# Shaping a minibinder for a LuxR-type protein

The target was an HTH luxR-type domain-containing protein: MSDTGPVTIAVRIDDPALAERLSELLTSVDWVRLAPEGEISELVLSTARAPTEEAGLTSREREVVALLAEGLSNKEIARKLGISVDTAKFHVGRVIDKLDATGRTDAVAHAARRGVIHL

The starting design was a 90-residue minibinder: GVEELKELMRRMKEAESDEEFIRAKKAFRRLLLESRDPRFGEVVQKEGNPFMFAYYIAAILAKRFPDDEFEVDEDEDGGPLVSPRRRKPQ

Folding the sequences together gives this model.
């Protein structure tokens, strides 16, 4: 996380009363800036989730499970995808959770059974 | 406190197994929900990563909107997304 300025947050909540209350709360925090409409932000608060594909995985998560099936470590996944090792750990954790698995090996097996990947 | 927060973030960064990472993340989320220390946000912003910060924001929101839960998920680009969901009574 950079310390060059406040974190930008976009509020995309369909309920206008909730959106206003969330915005009011967030503007009371010195290191947060609300992103205006149309501006790209570092974090999004949204009633809509990212589009999912097979097994409820996002496109990035599907890439991660495929790399896990190839036997790549978190460091290797990070290098391959051009992301930090920390970020790769969160993606792996999300994949394990979404596949209702106990760990990465189990997650690969679940993904293969559901047809998300081929072993 | 701030020291416990930093330790949990360190554990997530240094975790060598999936189980260890998931356990540290769960403790991190619990600490964020239980604490009212105003310094946590800046610490997470400066020493954490974007997903850790998303969990911090979700915790603030959950405290202020107790009828809702706030989950951390991904946007289309793989960045963090915080989404409200109605809390189910038990």
């Amino acid at each position: 996380m950079s310390d060059t300025g406040p974190v930008t947050i976009a509020v995309r909540i369909d309920d206008p009363a909730l959106a206003e209350r969330l915005s009011e709360l967030l503007t009371s925090v010195d290191w947060v800036r609300l992103a205006p409409e149309g501006e790209i932000s570092e974090l999004v608060l949204s009633t809509a989730r990212a589009p999912t594909e097979e097994a409820g995985l996002t496109s990035r998560e599907r890439e991660v499970v495929a790399l896990l099936a190839e036997g790549l470590s978190n460091k290797e996944i990070a290098r391959k995808l051009g992301i930090s090792v920390d970020t790769a750990k969160f993606h792996v954790g999300r994949v394990i959770d979404k596949l209702d698995a106990t760990g990465r090996t189990d997650a690969v097996a679940h993904a293969a059974r559901r047809g998300v990947i081929h072993l | 406190g701030v020291e416990e927060l930093k330790e949990l973030m360190r554990r997530m960064k240094e975790a060598e197994s999936d189980e260890e990472f998931i356990r540290a993340k769960k403790a991190f989320r619990r600490l964020l929900l239980e604490s009212r220390d105003p310094r946590f946000g800046e610490v997470v912003q400066k020493e954490g990563n974007p997903f850790m910060f998303a969990y911090y924001i979700a915790a603030i929101l959950a405290k202020r909107f107790p009828d809702d839960e706030f989950e951390v998920d991904e946007d289309e680009d793989g960045g963090p997304l915080v989404s409200p969901r109605r809390r189910k009574p038990q």

The site had two parts. On one side, the binder's fourth helix lay against a hydrophobic target surface including Leu22, Leu25 and Trp31, while its second strand paired with target Val44 and Ser46. On the other, its first two helices met a patch around target Lys89, Phe90 and Arg104.

All structures and binding effects here came from computation, not measurement. Each mutant was built from and compared with the best design so far, called the template, and its replacements were kept only if it ranked higher.

## 1. Leu81→Val

Binder Leu81, on the second strand, touched target Val44, Ser46 and Arg49. With valine there, the binder's predicted hold on the target was about unchanged. Valine lost Arg49 but kept the other two, suggesting that a shorter, strand-friendly side chain sufficed.

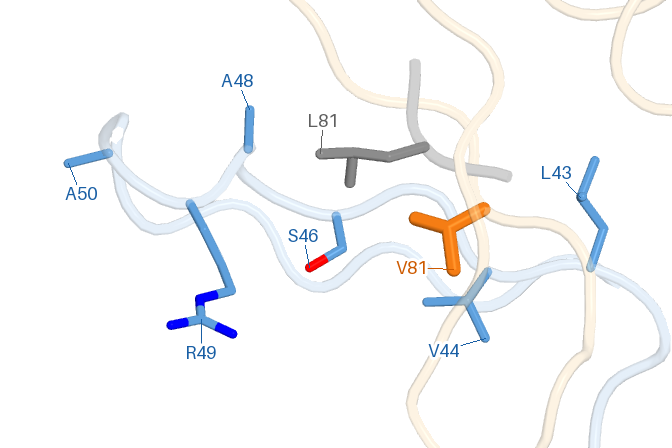
Leu81→Val beside target Val44, Ser46 and Arg49, with the old side chain gray, the new one orange and target residues blue. Throughout, dashed lines are the polar contacts of just the one model drawn; the text goes by what most predictions agree on, which may be fewer bonds.

## 2. Phe21→Leu and Arg64→Met

Phe21, in the binder's second helix, rested on target Lys89 and Phe90; Arg64, in its fourth, touched target Leu25. This mutant's modelled binding underperformed the template's. No reliable bound structure emerged, so lost aromatic packing was only one possible cause.

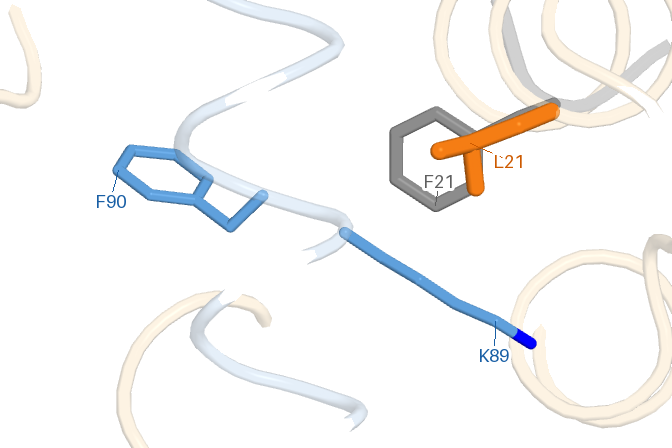
Phe21→Leu near target Lys89 and Phe90.

## 3. Lys13→Gln, Asp18→Gln and Gly48→Leu

In the binder's first two helices, Lys13 made a backbone hydrogen bond to target Lys89, and Asp18 a salt bridge to target Arg104. Loop residue Gly48 grazed target Met1. Predicted recognition of the target was far poorer. The complex could not be modelled confidently, though neutral glutamine would be unable to keep that salt bridge.

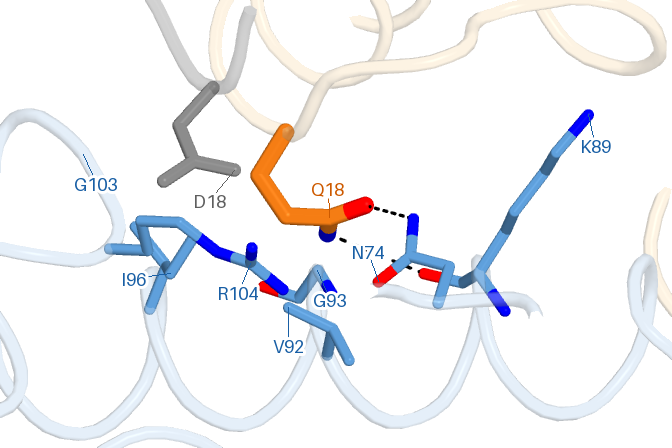
Asp18→Gln near target Ile96 and Arg104.

## 4. Asn49→Gly and Pro50→Leu

At the entrance to the binder's fourth helix, Asn49 brushed target Asp86 and Phe90, and Pro50 brushed target Met1. After both replacements, computed affinity was higher, and this mutant became the template.

Gly49 made no lasting contact, but Leu50 reached target Glu42. Binder Glu42, Gln45 and Lys46 settled against target Trp31 as binder Tyr56 left it. A more flexible turn may have let the third helix move in.

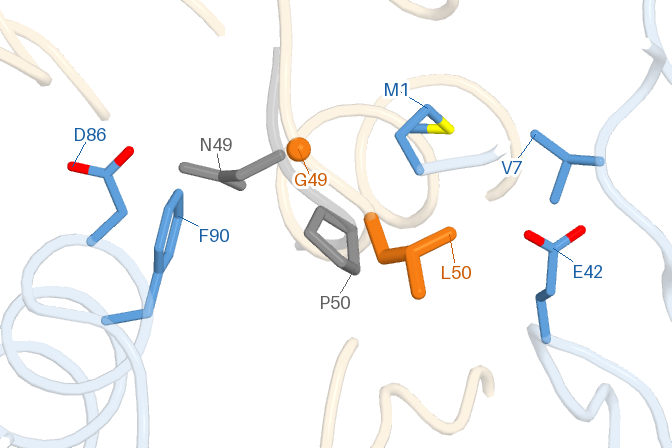
Asn49→Gly and Pro50→Leu among target Met1, Glu42, Asp86 and Phe90.

## 5. Phe21→Leu and Val72→Asp

Binder Phe21 lay against target Lys89 and Phe90, while Val72, on the first strand, skimmed target Arg94. The pair was predicted to impair binding severely. No dependable structure explained why, but the aromatic ring was gone, and aspartate generally suits strands poorly.

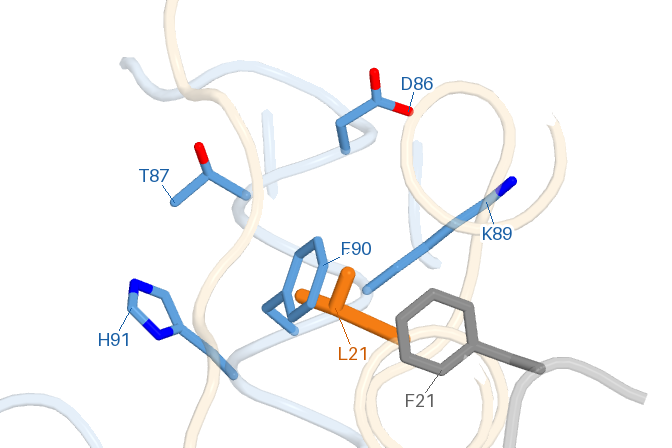
Phe21→Leu, overlaid on the template's pose, near target Lys89 and Phe90.

## 6. Val82→Ile

Val82, on the binder's second strand, touched target Leu43 and Leu45 and paired with the backbone of target Val44 and Ser46. For this mutant, predicted binding improved, making it the template.

Ile82 kept the backbone bonds and the Leu45 contact. Elsewhere, binder Ile60 reached target Val29, and binder Phe65 reached target Leu18. The extra carbon may have adjusted how the neighboring helix sat.

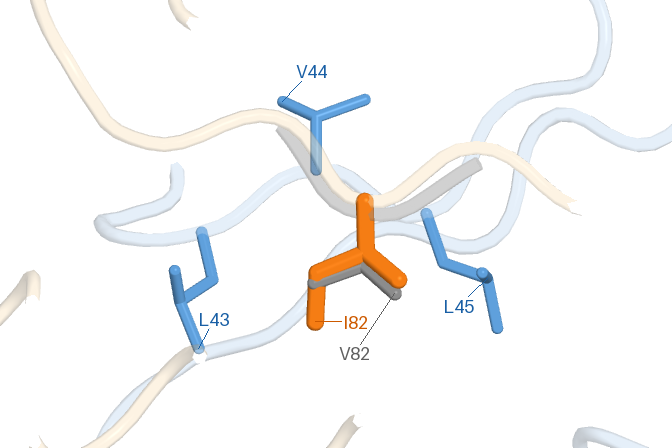
Val82→Ile against target Leu43, Val44 and Leu45.

## 7. Lys13→Arg, Glu14→Met and Asp18→Glu

Binder Lys13 bonded through its backbone to target Lys89, which binder Glu14 only grazed. Binder Asp18 held target Arg104 by both side chain and backbone. The mutant's modelled hold on the target was weaker.

The Lys89 contacts persisted. Glu18 kept the salt bridge but lost the hydrogen bond to Arg104's backbone, so the longer acid may have fitted less well.

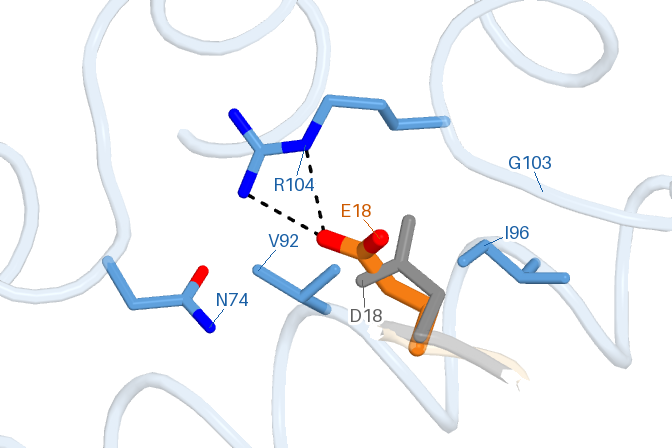
Asp18→Glu beside target Val92, Ile96 and Arg104.

## 8. Gln45→Arg and Asp68→Tyr

Gln45, in the binder's third helix, touched target Trp31 and hydrogen-bonded to target Gly5; Asp68, on its first strand, had no stable partner. This mutant outperformed the template in predicted binding and took its place.

Arg45 kept both contacts and added target Thr4 and Val7, while Tyr68 covered target Leu18. Either could have helped by burying more nonpolar surface.

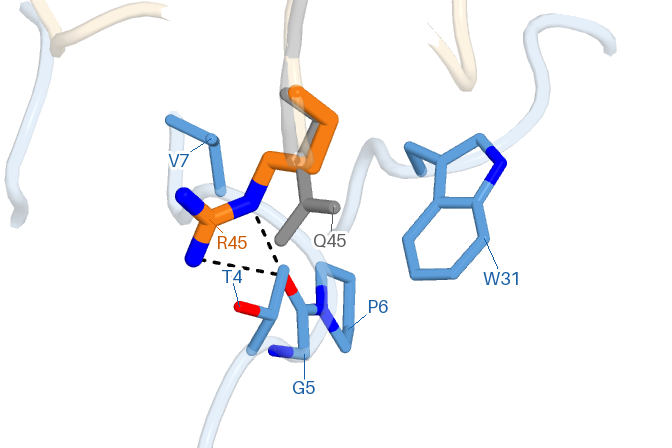
Gln45→Arg beside target Thr4, Gly5, Val7 and Trp31.

## 9. Phe21→Met, Ile57→Leu and Glu74→Asp

Binder Phe21 touched target Lys89 and Phe90, fourth-helix Ile57 touched target Ile9, and first-strand Glu74 hydrogen-bonded to target Thr58 and His91. Computed recognition of the target was much poorer.

The binder shifted, leaving Met21 without a steady partner. Leu57 met target Leu26, and Asp74 traded the hydrogen bonds for a salt bridge to target Arg60. These new contacts apparently did not repay the losses.

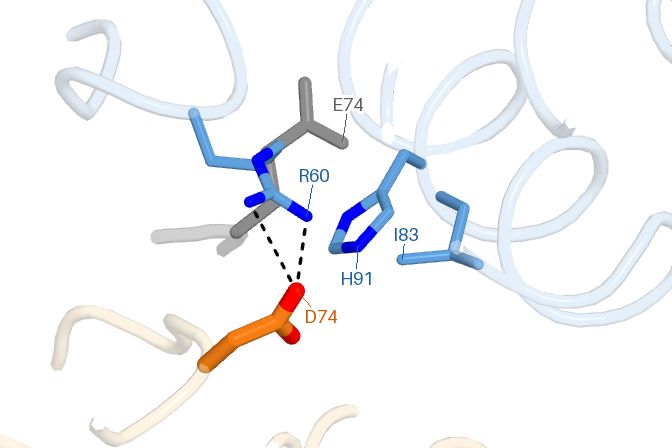
Glu74→Asp near target Arg60 and His91, with the template overlaid on the new pose.

## 10. Pro80→Tyr and Pro84→Arg

On the binder's second strand, Pro80 touched target Leu43 and paired with target Val44, while Pro84 touched target Ile13 and Thr47. After the replacements, expected affinity was lower.

Tyr80 leaned on Val44 without the backbone bond, and Arg84 merely brushed target Ala48. The compact prolines may have kept this strand seated.

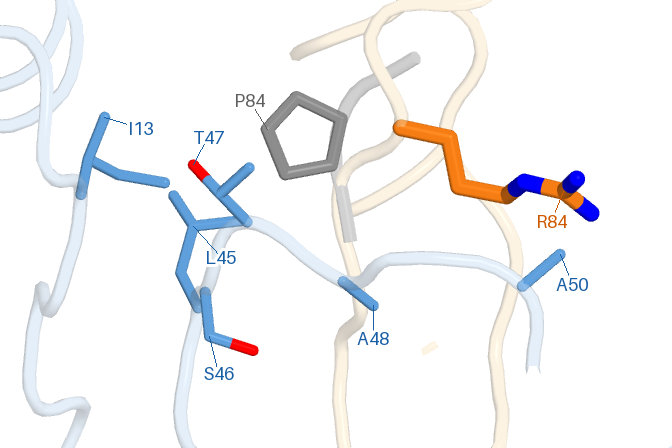
Pro84→Arg near target Ile13, Thr47 and Ala48.

## 11. Ile60→Leu and Asp77→Glu

Ile60, in the binder's fourth helix, touched target Val29; loop residue Asp77 grazed target Arg60. Together the replacements were predicted to improve binding, and both entered the template.

Leu60 spanned target Leu25 and Val29, and binder Leu61 gained target Leu22. Since Glu77 stayed peripheral, better hydrophobic packing seemed the likelier cause, though neither replacement was tried alone.

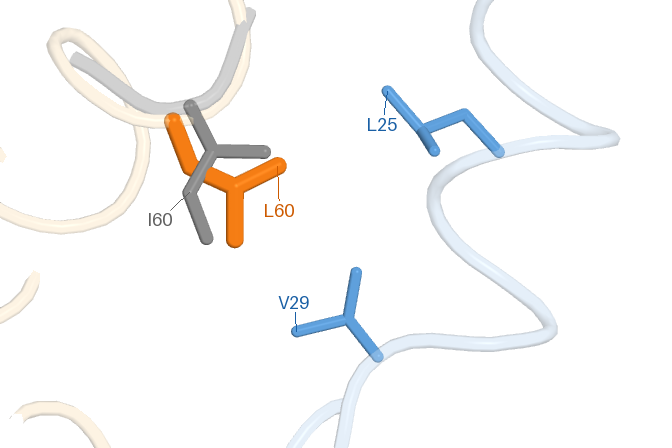
Ile60→Leu against target Leu25 and Val29.

## 12. Lys46→Ser

Lys46, in the binder's third helix, lay against target Trp31. For the serine mutant, modelled binding deteriorated sharply.

Ser46 had no steady contact, and binder Glu42 and Arg45 also lost Trp31. Lysine's long hydrocarbon stem probably covered the ring and helped hold its neighbors there.

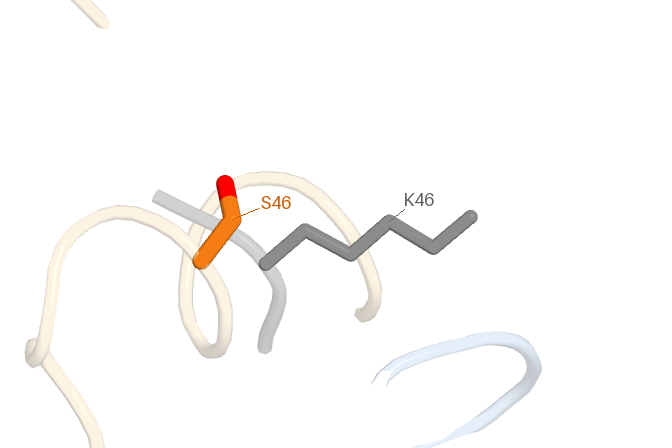
Lys46→Ser, with the template overlaid on the new pose and no target residue close enough to draw.

## 13. Phe21→Thr, Phe53→Tyr and Asp73→Tyr

Binder Phe21 touched target Lys89 and Phe90, and fourth-helix Phe53 touched target Val7, Trp31 and Val32. First-strand Asp73 formed salt bridges with target Arg94 and Lys98. The mutant's predicted hold was far weaker.

Thr21 lost contact, Tyr53 exchanged Trp31 for a hydrogen bond to target Asp30, and Tyr73 bonded to target Arg49 instead of forming the bridges. Any of these losses could have mattered.

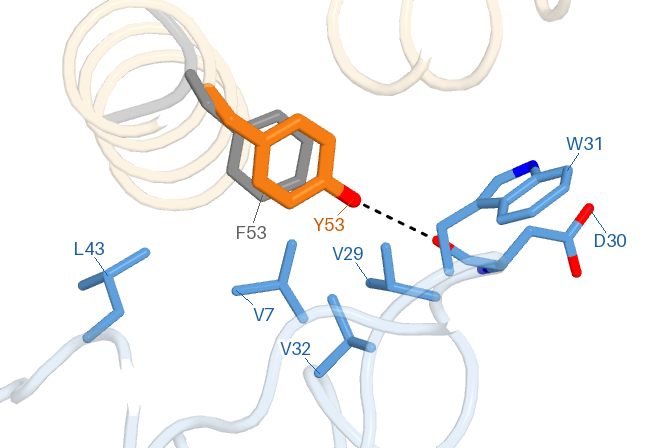
Phe53→Tyr among target Val7, Asp30, Trp31 and Val32.

## 14. Leu50→Pro, Phe51→Thr and Ser83→Ile

In the binder's fourth helix, Leu50 touched target Val7 and Glu42, and Phe51 touched target Thr87, Phe90 and His91. Second-strand Ser83 hydrogen-bonded to target Ser46. Computed binding fell far short of the template's.

Pro50 disengaged, Thr51 bonded to Thr87 but lost His91, and Ile83 could not make serine's hydrogen bond. The third helix also left target Trp31, consistent with position 50 influencing its placement in mutant 4.

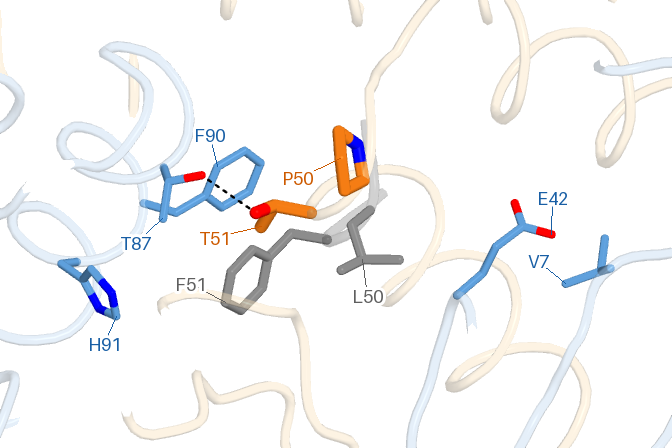
Leu50→Pro and Phe51→Thr near target Val7, Glu42, Thr87, Phe90 and His91.

## 15. Lys46→Arg, Tyr55→Leu and Leu81→Gly

Binder Lys46, Tyr55 (fourth helix) and Leu81 rested on target Trp31, Phe90 and Val44, respectively. Predicted recognition was much poorer.

All three new residues made only glancing contact. Arg46 left Trp31 for target Ser2 and Thr4, hinting that positive charge alone was insufficient, and glycine may have loosened the strand.

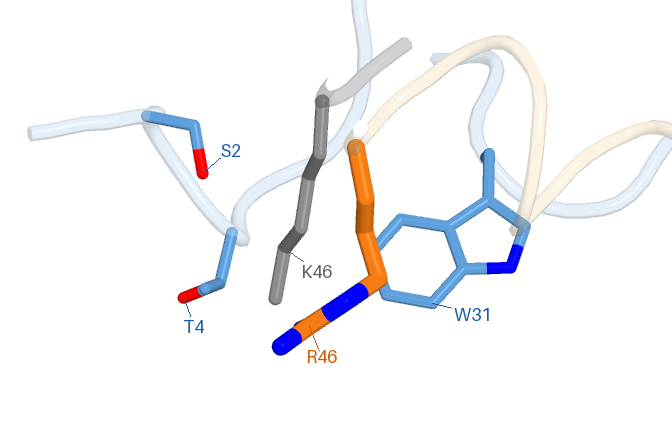
Lys46→Arg near target Ser2, Thr4 and Trp31.

## 16. Gly78→Glu

Gly78, on the binder's second strand, skimmed target Arg60 and His91. After the replacement, modelled affinity was lower.

Glu78 gained a salt bridge to target Arg12 and touched target Val44, but binder Asp73 and Glu74 lost packing against target Arg94 and Glu61. Adding a side chain may have distorted the nearby turn.

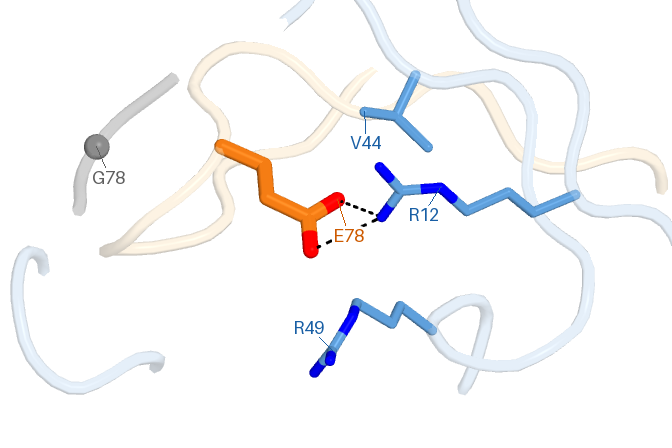
Gly78→Glu near target Arg12, Val44 and Arg49, with the template overlaid on the new pose.

## 17. Ala54→Ser, Glu74→Asn and Glu76→Asp

Ala54, in the binder's fourth helix, touched target Leu43. Binder Glu74 bonded to target His91 but sat near the like-charged target Glu61, while loop residue Glu76 bonded to target Ser59 and Arg60. The trio was predicted to improve binding and entered the template.

Neutral Asn74 hydrogen-bonded to target Thr58 and Glu61, Asp76 kept the loop's bonds, and Ser54 only brushed Leu43. Relief of charge repulsion was a plausible reason, though no mutant isolated it.

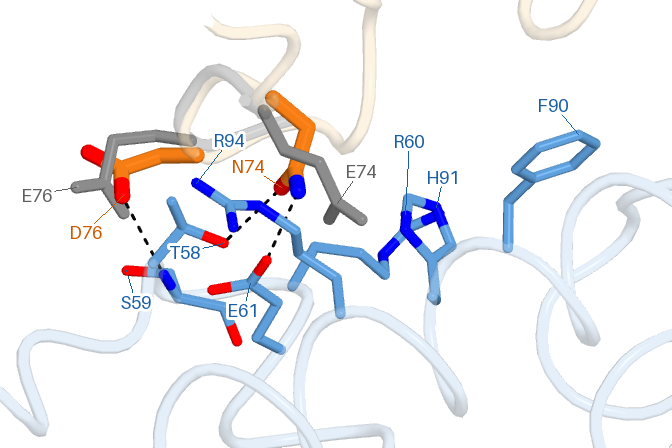
Glu74→Asn and Glu76→Asp beside target Thr58, Ser59, Arg60, Glu61 and His91.

## 18. Arg45→Glu, Phe53→Gly and Ile57→Met

Binder Arg45 and Phe53 both touched target Val7 and Trp31, and binder Ile57 touched target Ile9. For this mutant, expected binding deteriorated greatly.

Glu45 scarcely reached Trp31, Gly53 made no steady contact, and Met57 moved to target Leu26 and Trp31. Binder Glu42 and Lys46 also left that ring, suggesting that the cluster around it had come apart.

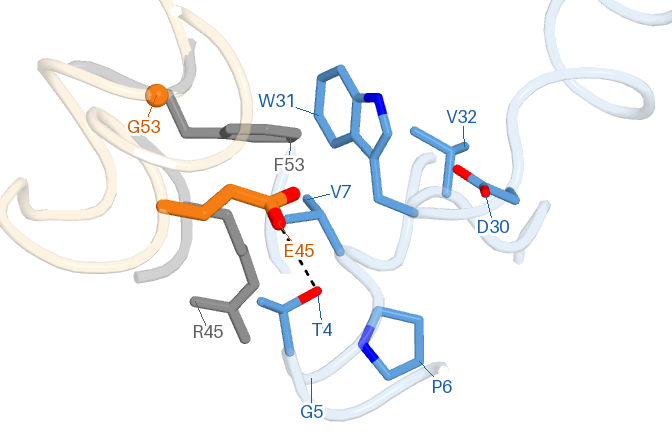
Arg45→Glu and Phe53→Gly near target Gly5, Val7, Trp31 and Val32.

## What this target wants from a binder

The best design was mutant 17, predicted to bind far better than the start. It carried Gln45→Arg, Asn49→Gly, Pro50→Leu, Ala54→Ser, Ile60→Leu, Asp68→Tyr, Glu74→Asn, Glu76→Asp, Asp77→Glu and Val82→Ile.

Its sequence was: GVEELKELMRRMKEAESDEEFIRAKKAFRRLLLESRDPRFGEVVRKEGGLFMFSYYIAALLAKRFPDYEFEVDNDDEGGPLISPRRRKPQ

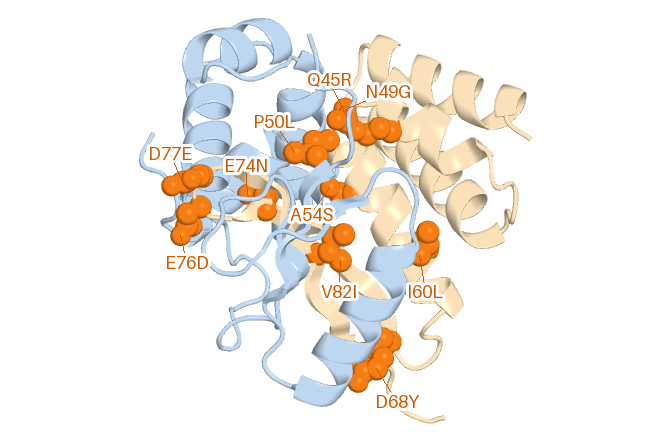
The final complex, with the target pale blue, the binder pale orange and side chains that differ from the start as orange spheres.

The predictions favored long or aromatic side chains around target Val7 and Trp31, supplied by binder Arg45, Lys46, Leu50 and Phe53, with the clearest evidence for Lys46. They also favored hydrophobic cover for target Leu18 and Leu25 from binder Leu60, Phe65 and Tyr68. On the binder's pairing strand, isoleucine beat valine at 82, while 81 accepted leucine or valine.

Across the site, the favored designs set binder Phe21, Phe51 and Tyr55 against target Phe90. Short acids at binder positions 18 and 73 met target Arg104, Arg94 and Lys98, and a neutral amide at binder position 74 faced target Glu61.

The predictions argued against shortening binder Lys46 to serine or putting glutamate at Gly78. Removing the interface aromatics, Asp18 or the strand prolines also went with poorer predicted binding, though always in mutants with several replacements. A new salt bridge was no guarantee of progress when existing packing was lost with it.